A binder for this DUF4890 domain-containing protein from Carboxylicivirga faces two kinds of chemistry at once. The target's helices expose greasy, methionine-rich patches among many lysines and arginines, so covering the nonpolar surface also means accommodating positive charge. All structures and outcomes here are model predictions, and experiments might disagree.

Target sequence: MKKQILKLTMMICALALMTNVNAQKLSKKAQDAVKQEVTEMAQVMDLSQDQQNQMIELKTQLRLKNAKASKEHAKGSQELKDVRKANMQAYMADMKKVCTKEQMAKWQKHKKAQKNK

Starting minibinder, 83 residues: SGFPGFGFEEEEEQVDEDIKEEMEAIISILLVVLYVVFDDPEKRAYYEARMEAIRKAGDFPELMRFKDEFFAAAFREILENAN

Structure prediction before any mutation:
């Protein structure tokens, strides 16, 4: 009886720990990655501080939306691919409101050069 | 893939890594429950194999379905062995 009560208590604790895993906030590692990329964007694109702040928010929301999609749809599924594409399209539309066409072209050239190394 | 040169491939890889880390945290909790609740080595091996297959597939929705199935099985195990 006491052993079974302890087992039930452990199960309840495990369930409680799992509800905390659904937080709608990026981990510290992910937040740092977003900030690091925006710092690089700022150097390449000559972003103002206001543009940097807006890009951090846009990148953060993109990453949260894509993480949510991965929790809702199987890896490799068409559904996941479609949602990621829609999230990317929305992000690009918002980025065009924050950055100039010339700035965006500089970023694209920079990332293409990195990919080809 | 519709916007080459903007780093979306790297973004997708980083998201996949974030999901993998979250799945590992969940599986770690489930493994603790497995060894606390189930004494039978054959049952332990069965659930370990199920979790390993889900881990390799990277299938978060399947992990959530498995989690619900597994907790139900664990509660039954506790109640059936309470005699």
């Amino acid at each position: 009886m006491k052993k079974q009560i302890l087992k039930l208590t452990m199960m309840i604790c495990a369930l409680a720990l799992m509800t905390n895993v659904n937080a709608q906030k990026l981990s510290k590692k992910a937040q740092d990655a977003v900030k690091q990329e925006v710092t690089e964007m700022a150097q390449v694109m000559d972003l103002s501080q206001d543009q940097q702040n807006q890009m951090i928010e846009l990148k953060t929301q993109l990453r949260l939306k894509n993480a949510k999609a991965s929790k809702e749809h199987a890896k490799g599924s068409q559904e996941l691919k479609d949602v990621r594409k829609a999230n990317m399209q929305a992000y690009m539309a918002d980025m065009k409101k924050v950055c100039t066409k010339e700035q965006m072209a500089k970023w694209q050239k920079h990332k293409k050069a990195q990919k080809n190394k | 893939s519709g916007f080459p040169g903007f780093g979306f491939e790297e973004e997708e890889e980083q998201v996949d890594e974030d999901i993998k880390e979250e799945m590992e945290a969940i599986i770690s909790i489930l493994l603790v429950v497995l060894y606390v609740v189930f004494d039978d080595p054959e049952k332990r091996a069965y659930y370990e194999a199920r979790m390993e297959a889900i881990r390799k597939a990277g299938d978060f929705p399947e992990l959530m379905r498995f989690k619900d199935e597994f907790f139900a099985a664990a509660f039954r195990e506790i109640l059936e062995n309470a005699n």

The binder meets the target mainly through helices 1, 2 and 4. Each candidate is built from and compared with the template, meaning the best design so far.

Predicted binding after V15→R, P61→A and F71→W is weaker. On helix 2, arginine loses valine's contact with target A67 and sits near target R84, a plausible source of repulsion. On helix 4, alanine trades most of proline's packing for a backbone hydrogen bond to target S70, while tryptophan adds target M11. No single edit can be blamed.

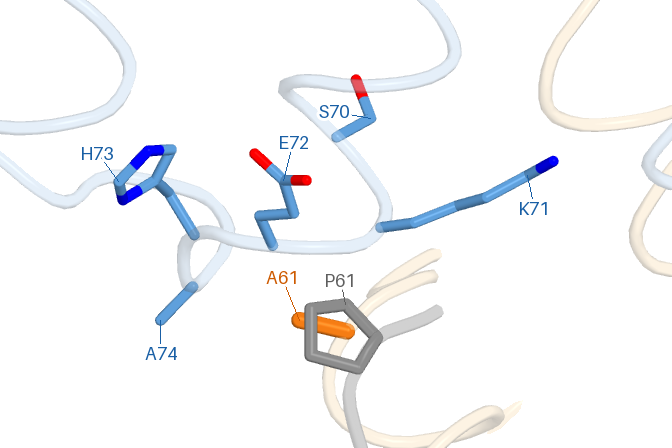
P61→A beside target S70 to A74, with the old side chain gray, the new one orange and target residues blue. The close-ups each come from a single predicted structure, whose polar contacts are dashed; some don't hold up in repeat predictions, and the text doesn't count them.

The binder bearing G5→L is predicted to stick worse than the template. This helix 1 glycine only grazes the target, and leucine finds no lasting partner. Binder F3 loses target M88 and Q89, and binder P4 loses its backbone hydrogen bond to target Q108, so the added bulk may displace the segment.

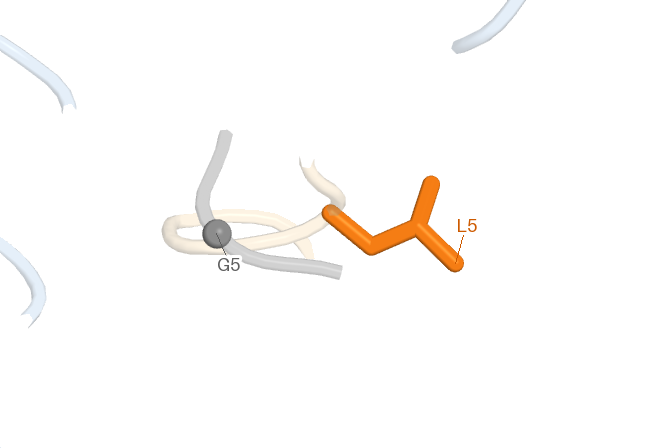
G5→L, with the old binder laid onto the new pose and no target residue near enough to draw.

Checked in silico, F60→W looks like an upgrade. Both rings lie against target K71 from helix 4, but neighboring binder D59 now hydrogen-bonds to the backbone of target K75. The broader indole may cover the lysine's hydrocarbon stem better and settle the adjacent loop. This candidate becomes the template.

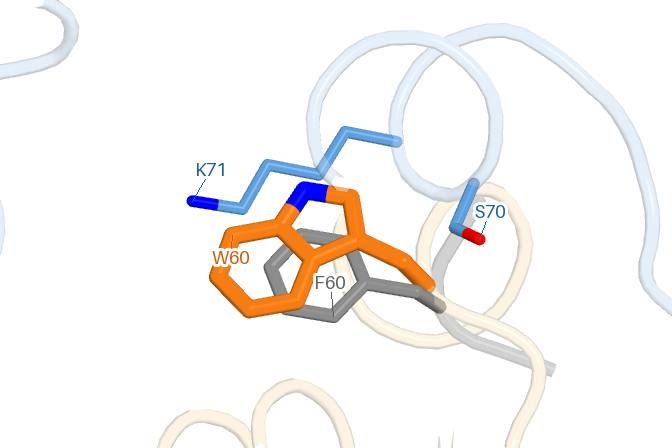
F60→W beside target S70 and K71.

Modelled binding after F3→M, E22→D and K67→I is weaker. Local contacts survive: methionine keeps target Q89 and M92, aspartate still pairs with target K71, and isoleucine still meets target M18. Farther away, binder V37 and D39 lose polar contacts with target K7 and K3, for no obvious local reason.

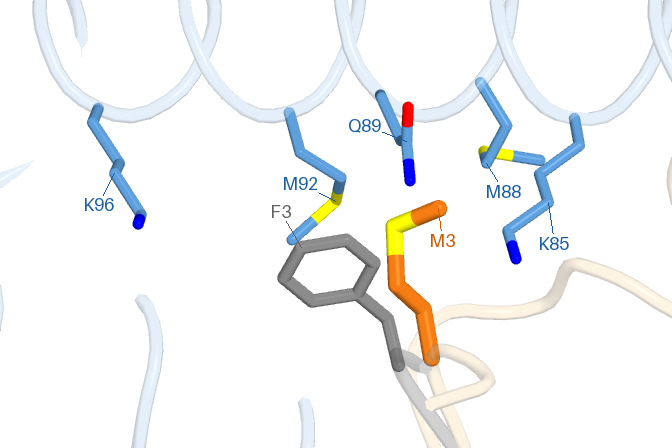
F3→M among target M88, Q89 and M92.

The candidate bearing S1→V, D16→E and W60→D is expected to stick far worse than the template. It cannot be placed reliably, so its contacts are unknown. Previously, S1 brushed target M88, D16 formed a salt bridge with target R84, and W60 covered target K71. Losing the ring is one plausible cause.

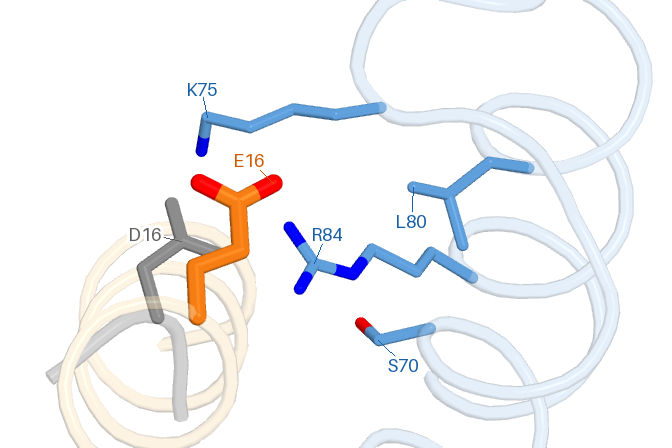
D16→E laid onto the earlier design's pose, near target K75 and R84.

In silico, A25→E, S28→A and I29→V look like a wash, and the template stays. The first two helix 2 positions have no stable target contact before or after. The smaller valine lets go of target L17 but keeps A14 and M18, suggesting that the lost contact matters little.

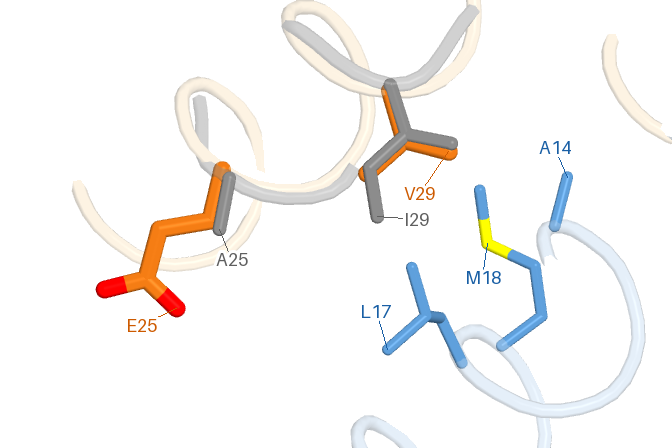
I29→V and A25→E with target A14, L17 and M18.

Computed binding after F75→L is about the same. The helix 4 phenylalanine rests on target L8 and M11, which leucine hardly reaches. Close packing here appears dispensable, though the template keeps F75.

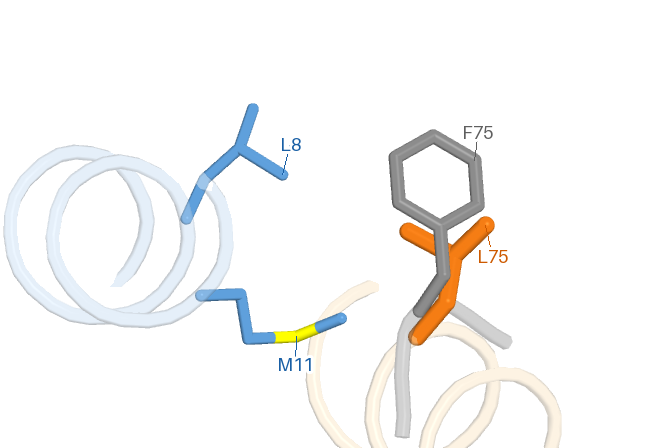
F75→L beside target L8 and M11.

The binder bearing Q14→P, I26→V and V36→A is predicted to hold on far worse than the template. Proline removes a hydrogen bond to target R63 and, lacking a backbone NH, may distort helix 2. Consistent with that, binder F8 loses target M88 and Y91. Valine keeps target M18, while alanine keeps target M10 but loses K7, so the trimming could also contribute.

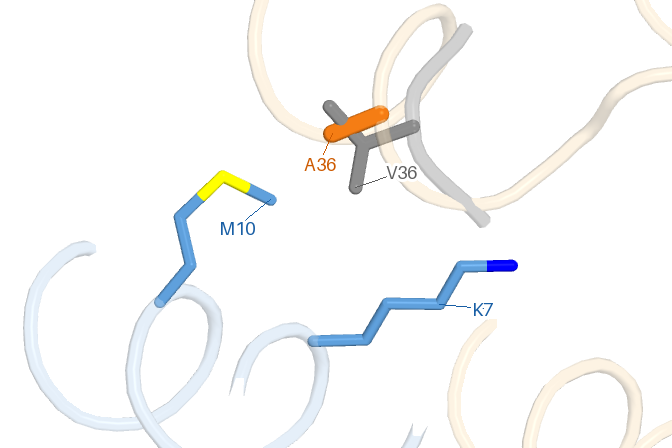
V36→A beside target K7 and M10.

Checked computationally, F3→L, P4→E and E12→N look like an upgrade. On helix 1, position 3 moves from target Q89 and M92 to K85 and M88, and position 4 swaps a backbone hydrogen bond to target Q108 for a salt bridge with target K115. On helix 2, asparagine keeps the packing against target R84, while binder F8 shifts toward target R84 and K85. Charge pairing and repacking may both help, but neither is isolated. All three edits enter the template.

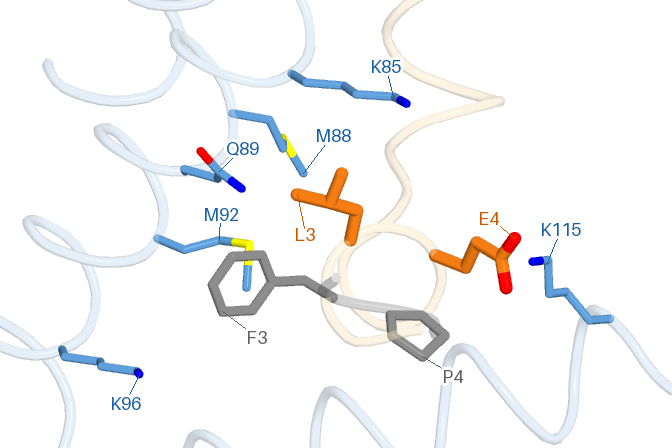
F3→L and P4→E with target K85, M88, Q89, M92 and K115.

Predicted binding after N81→S is essentially unchanged, and the edit is left out. At the end of helix 4, a backbone hydrogen bond to target Q4 gives way to glancing contact. Water may readily replace such a peripheral bond.

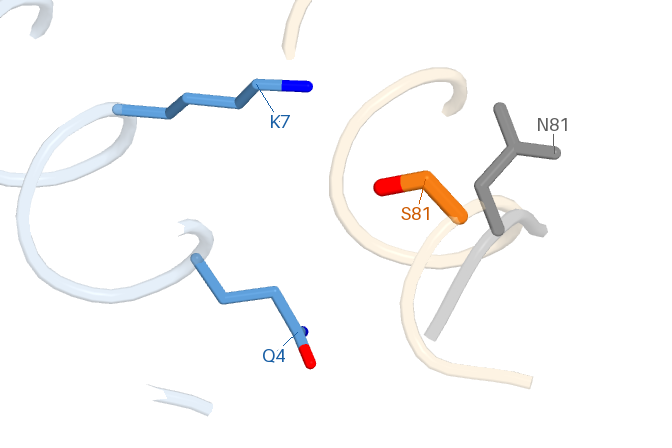
N81→S near target Q4 and K7.

The candidate bearing I19→H sticks far worse than the template in the model. From helix 2, isoleucine nestles against target A67, S70 and K71, whereas histidine retains only S70. Binder D16 and D59 also lose their hold on target K75. A flat, polar ring seems a poor substitute for a branched hydrocarbon here, and this single edit accounts for the whole drop.

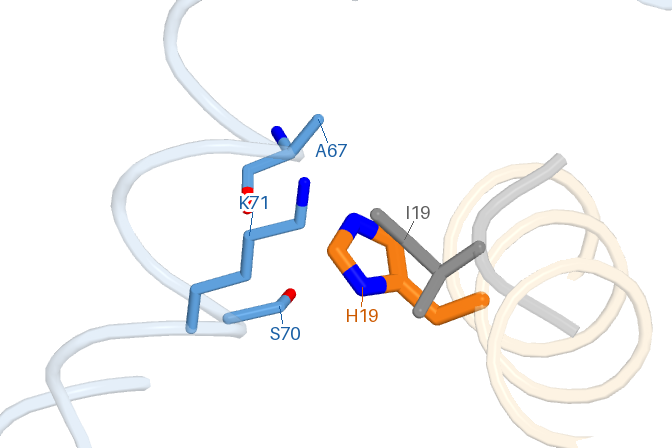
I19→H among target A67, S70 and K71.

In silico, E4→D, E11→F and D59→S look like a large downgrade. The shorter aspartate no longer reaches target K115. Phenylalanine packs along target K59, L62, R63 and N66 but forfeits glutamate's salt bridges to K59 and R63. Serine releases the target loop at A74 and K75. The new nonpolar contact apparently cannot repay these combined losses.

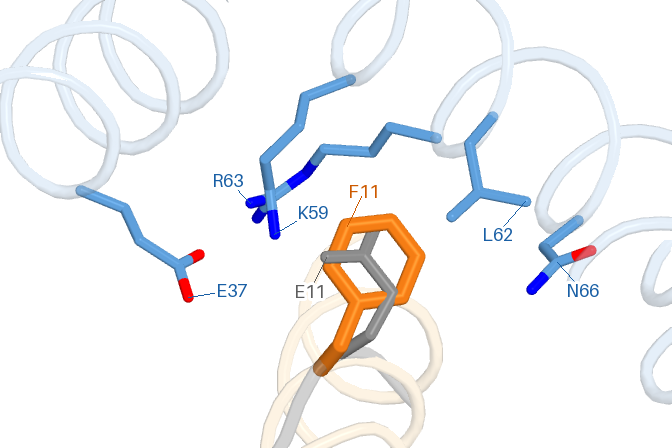
E11→F with target E37, K59, L62, R63 and N66.

Modelled binding after I29→A is about the same, so the template stands. Alanine gives up packing on target A14 and L17 and only skims M18. Together with the earlier valine, this suggests that position 29 needs little bulk.

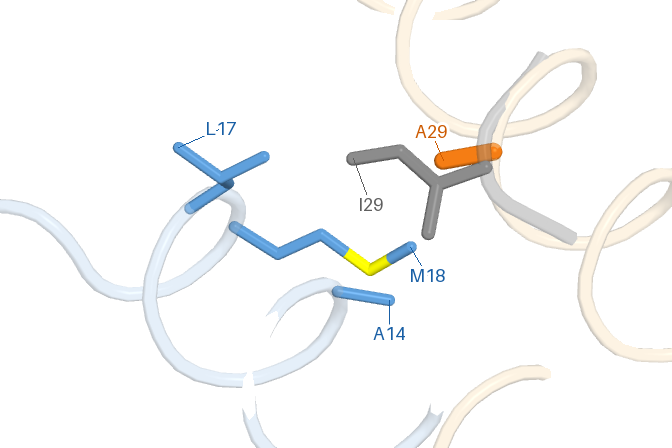
I29→A beside target A14, L17 and M18.

The binder bearing E9→S, F71→V and F75→L is expected to stick about as well as the template, which is retained. Serine drops a salt bridge to target K115, valine keeps target M11 and L15 but loses A14 and M18, and leucine makes only faint contact. Binder E4 may cover for the missing acid, and neither helix 4 ring seems essential.

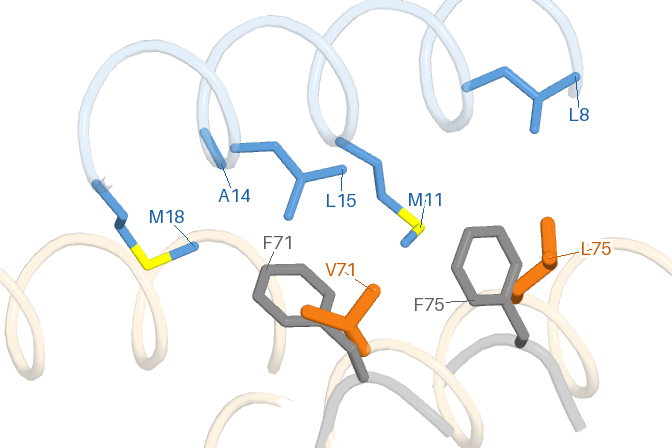
F71→V and F75→L with target L8, M11, A14, L15 and M18.

Checked in the model, W60→Q looks like a downgrade. Glutamine still touches target K71, but binder I19 loses that lysine and binder D16 loses its salt bridge to target K75. Since tryptophan also outperforms phenylalanine, a broad ring probably helps organize the surrounding contacts.

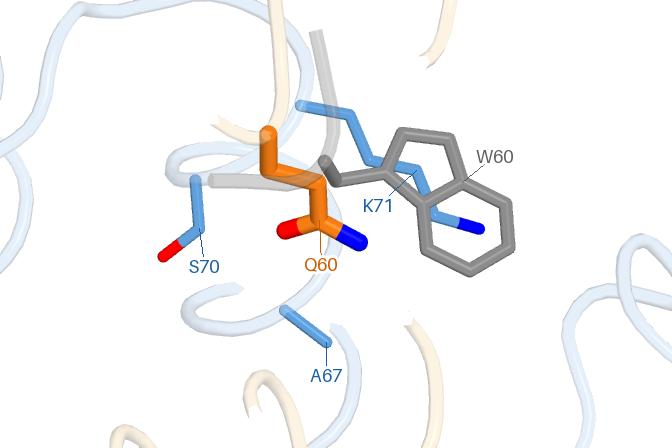
W60→Q near target A67, S70 and K71.

Computed binding after F75→Y is much the same, and the edit is not kept. Tyrosine stays on target L8 while losing M11 and L15. As with leucine, reduced packing here carries no evident cost.

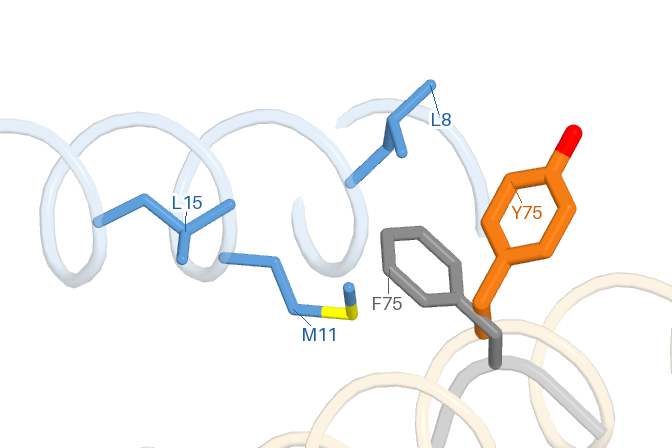
F75→Y beside target L8, M11 and L15.

The candidate bearing D39→S, D59→L and I78→Q is predicted to stick far worse than the template. Before the edits, loop residue D39 pairs with target K3 and K7, D59 holds target A74 and K75, and I78 on helix 4 lies against target Q4, K7, L8 and M11. No trustworthy arrangement emerges afterward, so the cost of removing two acids cannot be separated from that of making a greasy contact polar.

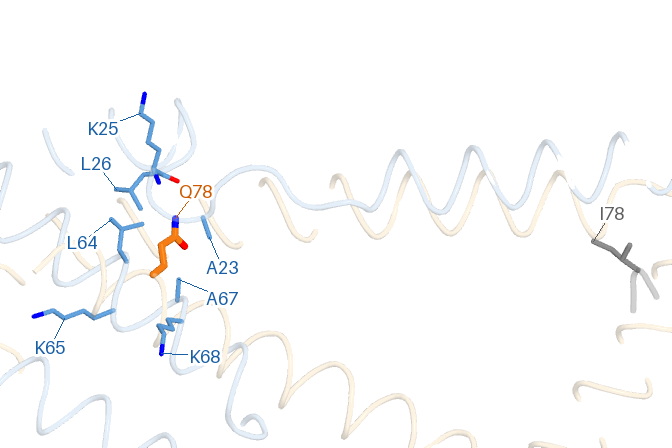
I78→Q laid onto the earlier design's pose, with target residues including A23, L26, L64 and K68.

The best design carries F3→L, P4→E, E12→N and F60→W. It is predicted to bind far better than the start, with a confidently modelled interface.

Final sequence: SGLEGFGFEEENEQVDEDIKEEMEAIISILLVVLYVVFDDPEKRAYYEARMEAIRKAGDWPELMRFKDEFFAAAFREILENAN

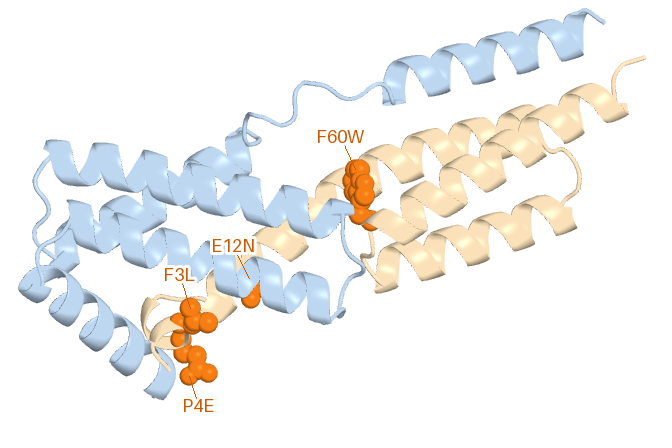
The final complex, with the target pale blue, the binder pale orange and side chains that differ from the start as orange spheres.

The predictions most clearly favor nonpolar packing around target K71, with a branched hydrocarbon at binder position 19 and a large aromatic at 60. They also favor acids facing the target's positive charges: binder E4 at target K115, E11 at K59 and R63, D16 at K75 and R84, and D39 at K3 and K7, plus D59 at the backbone of target K75. That evidence is less direct, because those positions change only in groups. Binder L3, F6 and F8 cover the target's methionine-rich surface from M88 to M104, although F6 and F8 are never edited.

Binder positions 29, 71, 75 and 81 tolerate the smaller side chains tried, so a visible contact need not be an important one. The predictions argue against polar replacements at 19 or 60, bulk at G5 and stripping the acids, and more tentatively against proline within helix 2 or a positive charge beside target R84.